Designing a minibinder against a DUF4178 domain

The surface we want to cover is a stretch of beta strands and their connecting loops, crowded with aspartates and glutamates and broken up by aromatic and other nonpolar side chains. It belongs to a DUF4178 domain-containing protein from Bacteroidota.

Here is the target sequence: MGLFDFFKKKEEEPSYDPTNLKLIDLREGFILDYDMQSWEVVKAFEYDWGNDYFTLELRLDNGTDSLHLAVDDNDGMELTLTKDVKVRHLDEDLPEYIVEHETAPKKLVYEGTVYYLDEESAGYCKEITAPDNAWQELINWDYYDKTEKKHLSVTQWGDREFECAVGRVAKEFEFSNIIPGKG

And here is the starting binder, 71 residues long: MLELSSRQLRRLLREDGGLSRRQAKQLLRRLREAEGRGIPVNLADAYNEFMREQREEQERRFEERRRRRRR

Predicted starting complex, target first:
Amino acid sequence: MGLFDFFKKKEEEPSYDPTNLKLIDLREGFILDYDMQSWEVVKAFEYDWGNDYFTLELRLDNGTDSLHLAVDDNDGMELTLTKDVKVRHLDEDLPEYIVEHETAPKKLVYEGTVYYLDEESAGYCKEITAPDNAWQELINWDYYDKTEKKHLSVTQWGDREFECAVGRVAKEFEFSNIIPGKG
Amino acid sequence: MLELSSRQLRRLLREDGGLSRRQAKQLLRRLREAEGRGIPVNLADAYNEFMREQREEQERRFEERRRRRRR
């Protein structure tokens, strides 16, 4: 694939306006600037929360670090930028608590910050490029600190299969120079 | 009758109504769509109907998950 690749897949019309790219248009292979560095979108996921409420999550990679950028473009854009944290590093007993109580605690303390439960949601997630039968169910708990600037999420995929992330609310102006990928 | 901005209404729904961030955005979208069609809306009635729908949907999704886990 090196220098020349004149044998391309059949081009499809883009689902976005290439002259006005927004964060909701980000897909696998796209590049954008954040924190004075270039980041590649290495995976893109769509979440279905019911009642026609969908959100986008992008895994960003700059070669040495990874970030999750969650994009909620429902009645105003809201962004969350987070990093993975092991569930037991969040709370040693959290997996057992969730399995036993079938819910997460109302509060979590992590690195000196108190996070308050905002919402417990059952939803579905699919990698955007995956087939339509690849939707996977999940339960998600979103937490915010008192200022609503710090964010913590706990996602339960299977009984003891958890993904957790911690970070912050981000602003749209922190991201720039979106460049579409060709694959 | 006080006219609330979208930000003021979101704050009211969140703080007094106890809605999550997502729920507040969903209800605001419904209210904005009704306003755009010129349909009068009673906020308390809209809130109560919205909360009923939210409870029903979440109960359904959790029950479906429980049924699958029992297999």

The binder meets this acidic surface with three helices rich in arginine. Every structure we discuss, and every verdict on binding, comes from computation rather than measurement. Each step makes one or more mutations in the best design so far, which we call the baseline, and is judged against it.

1. We begin with p.Arg21Lys, p.Glu57Ile, p.Gln58Glu and p.Arg69Phe, which together are predicted to weaken binding. In the baseline, binder Arg21 forms salt bridges with target Glu78 and Glu148, and binder Arg69 with target Asp159. The mutant cannot be placed reliably on the target, so we cannot tell which contacts survive or which mutation is responsible. We keep the starting design.

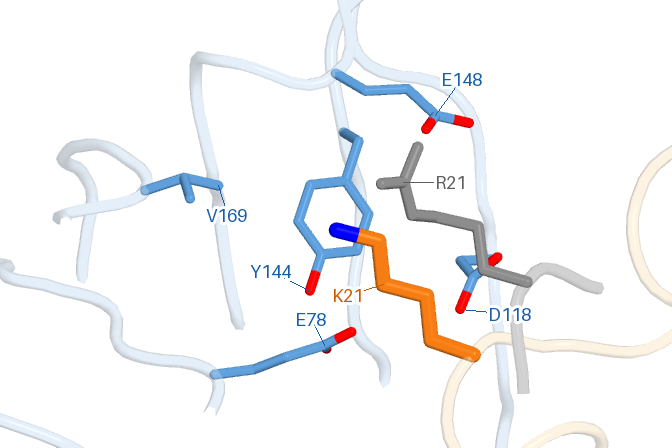
The site of p.Arg21Lys, with the old side chain gray, the new one orange, and target residues including Glu78, Asp118, Tyr144 and Glu148 blue. Each close-up shows one of several predicted models, with close polar atoms joined by dashes; the discussion ignores those that don't recur across predictions.

2. Next, p.Arg29Lys leaves predicted binding about the same. Both side chains are positive, and from the second helix both only graze target Asp52, Asn74 and Asp75, so there seems little to gain or lose. The baseline stays.

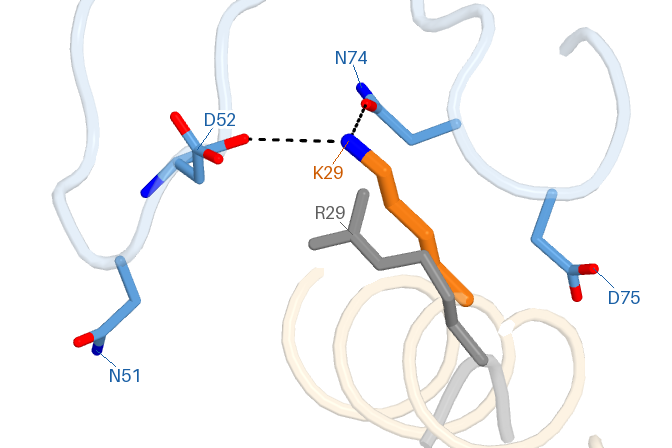
Mutation p.Arg29Lys beside target Asn51, Asp52, Asn74 and Asp75.

3. In the third helix, p.Glu57Tyr is predicted to weaken binding. Tyrosine rests against target Gly50, just as glutamate does. But look one turn along: binder Arg61 loses its salt bridge and backbone hydrogen bond to target Asp48. The ring may disturb that neighbour, and a new hydrogen bond from binder Arg29 to target Asp52 apparently cannot compensate. Glu57 stays.

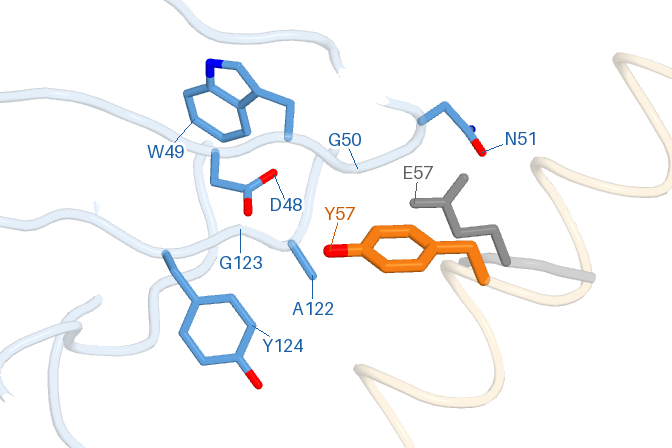
Mutation p.Glu57Tyr with target Asp48, Gly50, Ala122 and Tyr124.

4. With p.Arg69Lys, predicted binding hardly moves. Near the end of the third helix, lysine makes the same salt bridge to target Asp159 as arginine, suggesting that either positive group will serve. We do not carry it forward.

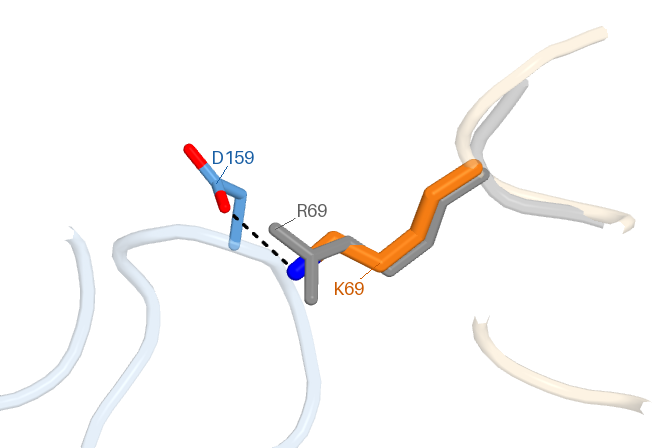
Mutation p.Arg69Lys opposite target Asp159.

5. Back in the second helix, p.Arg22Met is predicted to weaken binding. Binder Arg22 lies against target Trp49 and Tyr53 while pairing with target Glu119. Methionine keeps the packing, and a backbone hydrogen bond to Glu119 appears, but a neutral side chain cannot form the salt bridge. Binder Arg21 also loses its bridge to target Glu78. The missing charge is a likely cause, and we keep arginine.

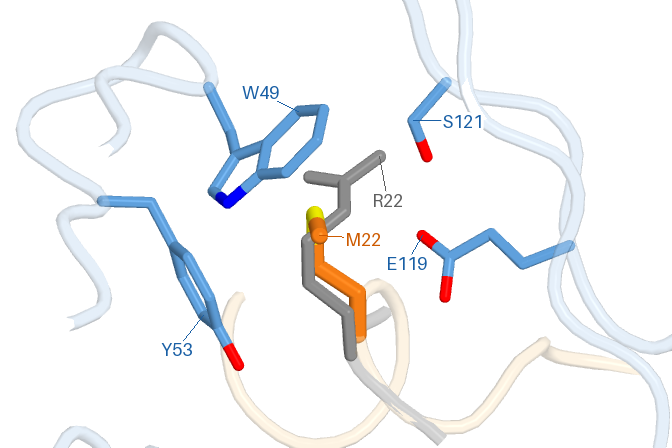
Mutation p.Arg22Met among target Trp49, Tyr53, Glu119 and Ser121.

6. One turn along, p.Gln26Met is predicted to strengthen binding. Glutamine touches only target Tyr53, whereas methionine reaches target Trp49 too. A flexible, nonpolar side chain plausibly suits these rings better than an amide does. Nearby, binder Lys25 settles against target Tyr53 and Asp72, and binder Arg29 hydrogen-bonds to the backbone of target Asn51. Met26 joins the baseline.

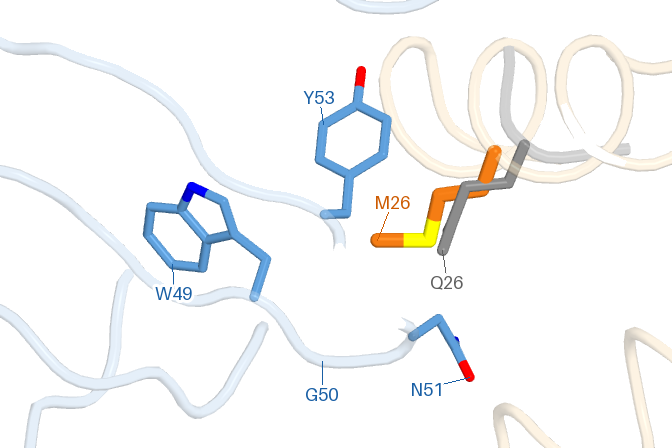
Mutation p.Gln26Met beside target Trp49, Gly50, Asn51 and Tyr53.

7. Next door, p.Lys25Arg is also predicted to strengthen binding. Lysine already pairs with target Asp72 and hydrogen-bonds to the backbone of that loop. Arginine still holds the loop, but bridges both Asp72 and Glu78 of the target and hydrogen-bonds to its Tyr53. The broad guanidinium group can probably satisfy more partners than a single amine. Although binder Arg10 and Arg66 each give up an interaction, Arg25 enters the baseline.

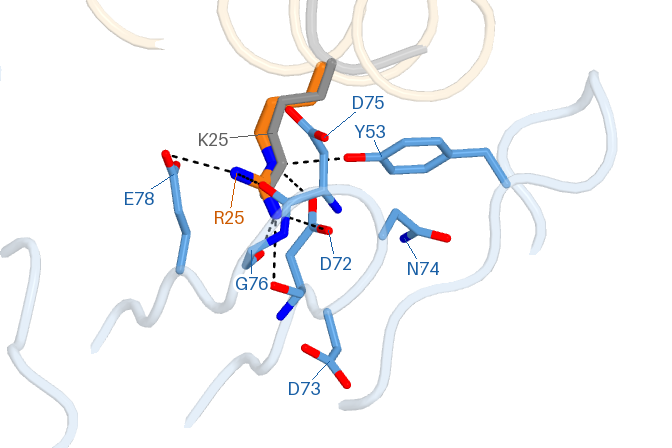
Mutation p.Lys25Arg with target Tyr53, Glu78 and the residues from Asp72 to Gly76.

8. At the same position, p.Arg25His is predicted to weaken binding. Histidine hydrogen-bonds to target Tyr53 and Glu78, but the salt bridges and the bonds to the loop backbone disappear. Being shorter and mostly neutral, it seems a poor match for this acidic site. We retain Arg25.

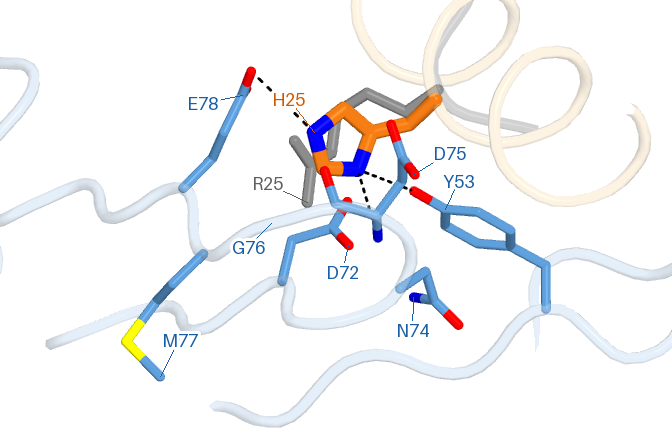
Mutation p.Arg25His facing target Tyr53, Asp72, Asp75 and Glu78.

9. We return to p.Arg29Lys on the present baseline, and predicted binding is essentially unchanged. Binder Arg29 now hydrogen-bonds to target Asn74 and the backbones of target Asn51 and Asp52. Lysine preserves all but the Asn51 bond, while binder Arg10 loses its bridge to target Glu78. These losses appear tolerable, and the baseline stands.

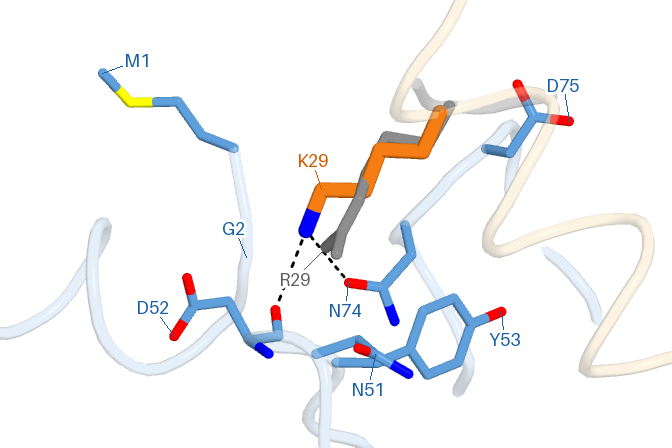
Mutation p.Arg29Lys near target Asn51, Asp52, Tyr53 and Asn74.

10. This step combines p.Arg21His, p.Glu53Ser, p.Arg65Ile and p.Arg69Lys, and the set is predicted to strengthen binding. Binder His21 gives up a salt bridge to target Glu78, but fits against the target's Asp118, Tyr144 and Glu148, hydrogen-bonding to the last. In the third helix, Ser53 bonds to target Asn51, where glutamate has no lasting contact. Binder Ile65 loses arginine's polar interactions but still lies against target Glu137 and Ile139, while binder Lys69 only brushes the surface. We cannot credit any one mutation, and all four enter the baseline.

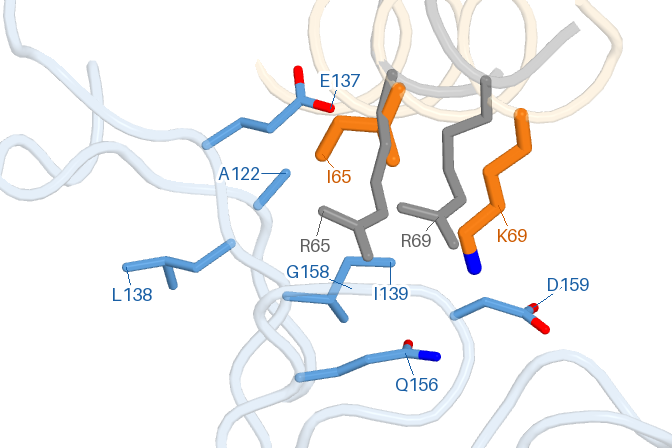
Mutations p.Arg65Ile and p.Arg69Lys with target Glu137, Ile139, Gln156 and Asp159.

11. In the loop before the second helix, p.Ser20His is predicted to weaken binding sharply. Serine sits against target Asp118 and Glu119 and hydrogen-bonds to the latter. Histidine bonds to the Asp118 backbone instead, and neighbouring binder His21 loses its packing against target Asp118 and Glu148. Despite some new hydrogen bonds elsewhere, the ring may be too bulky for this close approach. Ser20 stays.

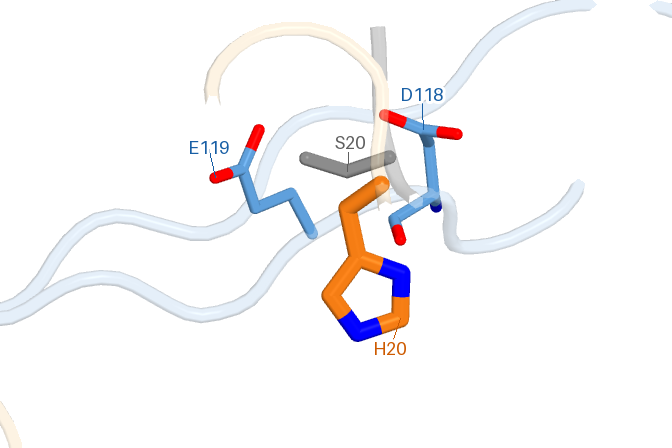
Mutation p.Ser20His against target Asp118 and Glu119.

12. Taken together, p.Arg22Gln, p.Arg25Leu, p.Arg29Asn and p.Arg66Trp are predicted to weaken binding greatly. The three new residues in the second helix still touch the target, but without the arginines' hydrogen bonds or the salt bridges to target Asp72, Glu78, Glu119 and Asp142. Binder Trp66 gains packing against target Glu102 and Ile139. The lost polar network probably outweighs that gain, though we cannot apportion the blame. None is kept.

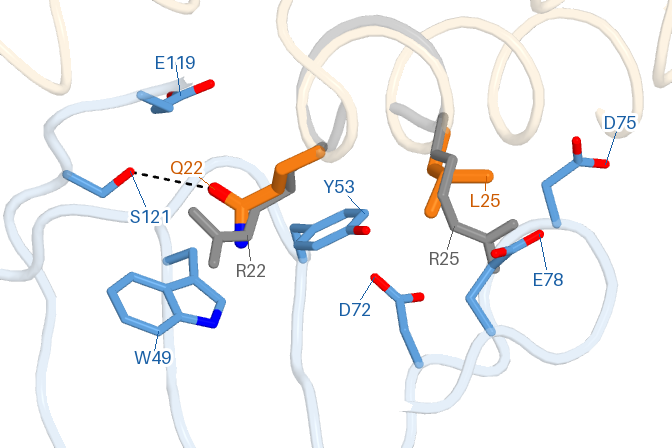
Mutations p.Arg25Leu and p.Arg22Gln among target Trp49, Tyr53, Asp72, Glu78 and Glu119.

13. On its own, p.Arg22Phe is predicted to weaken binding by a wide margin. Phenylalanine still meets target Trp49 and Tyr53, but cannot reproduce arginine's bridges to target Glu119 and Asp142 or its hydrogen bond to target Ser121. Binder Met26 also slips off Trp49. As with methionine at position 22, packing without charge appears insufficient, so Arg22 remains.

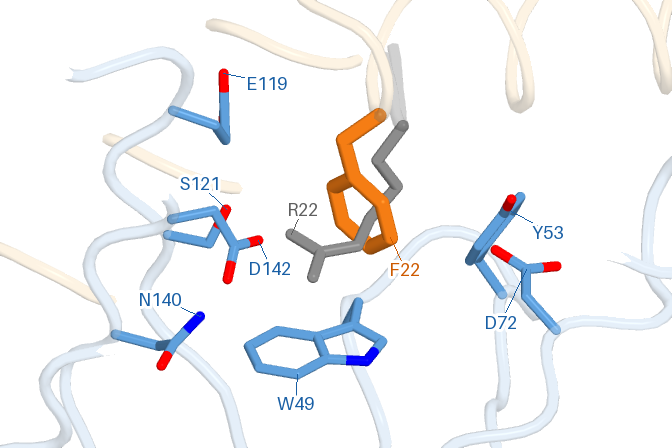
Mutation p.Arg22Phe with target Trp49, Tyr53, Glu119, Ser121 and Asp142.

14. For p.Leu28Thr, in the second helix, we see no clear change in predicted binding. Threonine makes closer contact with target Asp75 than leucine does. Around it, binder Arg10 takes over from Arg32 in pairing with Asp75, and binder Arg14 loses its bridge to target Asp118. Gains and losses may simply cancel, and we keep Leu28.

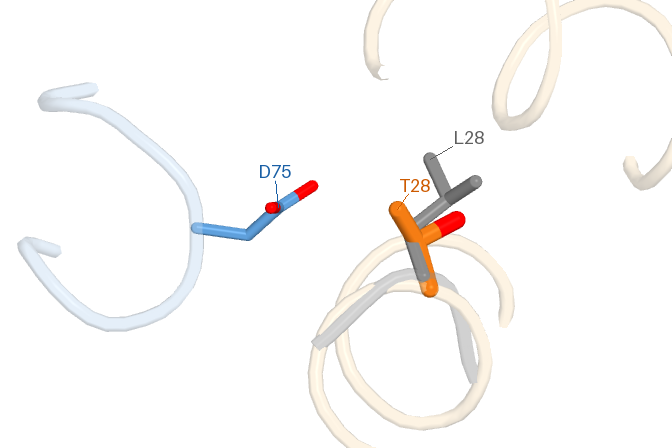
Mutation p.Leu28Thr next to target Asp75.

15. Moving to the third helix, p.Gln54Phe makes little difference to predicted binding. Glutamine merely skims target Asn51, and phenylalanine skims that residue and target Glu119. The ring seems to find nothing to bury itself against, and the baseline holds.

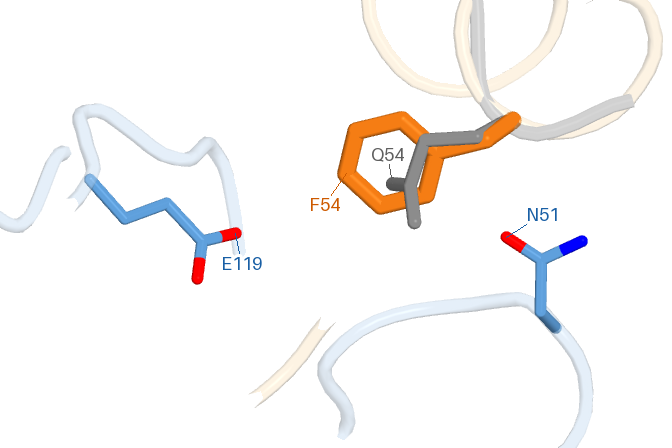
Mutation p.Gln54Phe near target Asn51 and Glu119.

16. A turn further on, p.Gln58Ala is predicted to weaken binding. Glutamine lies against target Ser121 and hydrogen-bonds to the backbone of target Ala122. Alanine has neither the reach nor the polar group, and makes no persistent contact. That likely explains the result, although binder His21, Met26 and Ser53 also lose contacts as others form elsewhere. We retain Gln58.

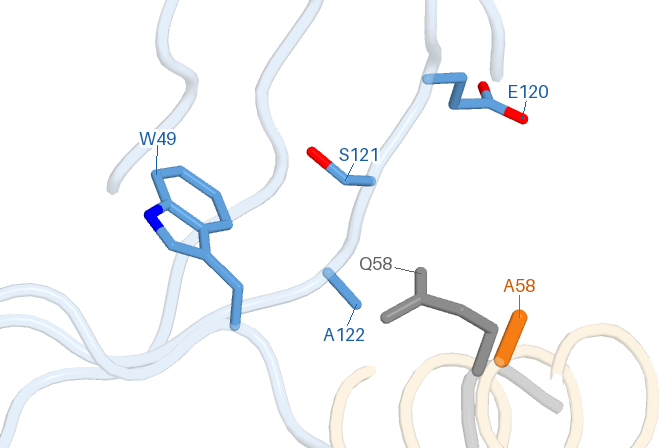
Mutation p.Gln58Ala with target Trp49, Glu120, Ser121 and Ala122.

17. Revisited on this baseline, p.Glu57Tyr is again predicted to weaken binding. Contact with target Gly50 persists, but once more binder Arg61 lets go of target Asp48, and binder Ser53 loses its bond to target Asn51. Seeing the Arg61 loss in two backgrounds supports the idea that Glu57 helps position that arginine, or that tyrosine displaces it. Glutamate stays.

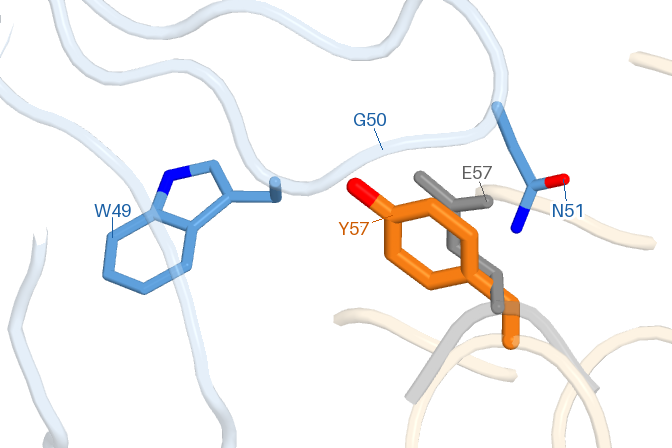
Mutation p.Glu57Tyr beside target Trp49, Gly50 and Asn51.

18. The combination of p.Arg10Val, p.Gln23Glu, p.Arg25Val and p.Arg61Gln is predicted to weaken binding severely. It removes the arginines that pair with target Asp48, Asp72 and Glu78, and adds a negative charge near target Glu119. Poorer charge matching is a reasonable guess, but with no trustworthy model of this complex, we have no new contacts to check it against. We discard the set.

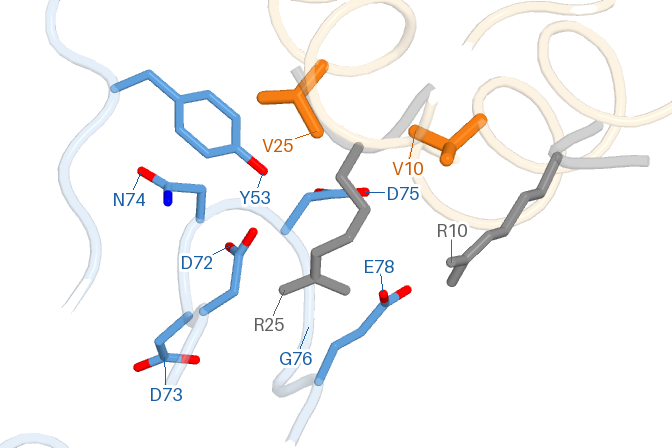
Mutations p.Arg25Val and p.Arg10Val with target Tyr53, Asp72, Asp75 and Glu78.

The best design is therefore the one from step 10, which is predicted to bind far better than the start and has a confidently modelled interface. It carries p.Arg21His, p.Lys25Arg, p.Gln26Met, p.Glu53Ser, p.Arg65Ile and p.Arg69Lys.

Here is its sequence: MLELSSRQLRRLLREDGGLSHRQARMLLRRLREAEGRGIPVNLADAYNEFMRSQREEQERRFEEIRRRKRR

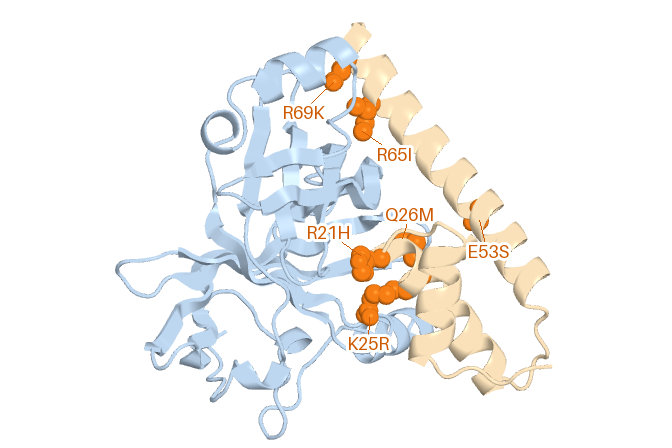
The whole final complex, with the target pale blue, the binder pale orange, and side chains that differ from the start as orange spheres.

So what does this target want? On the binder's second helix, the predictions favor arginine at 22 and 25, where it can both lie against aromatic rings and pair with acids, and a flexible nonpolar side chain, methionine, at 26 over target Trp49 and Tyr53. Just before that helix, they favor a small hydrogen-bonding serine at 20.

On the third helix, they favor Gln58 reaching the target backbone, and Glu57 beside an Arg61 that holds target Asp48. Binder Phe62 and Ile65 cover target Ile139, although Phe62 is never varied and Ile65, like His21 and Ser53, is supported only as part of a group. Binder positions 28, 29, 54 and 69 tolerate the substitutions tried.

The predictions argue against neutral residues at binder positions 22 and 25, bulky rings at 20 and 57, and trimming 58 to alanine. Even on so acidic a surface, they seem to reward the placement of positive charge more than its sheer amount.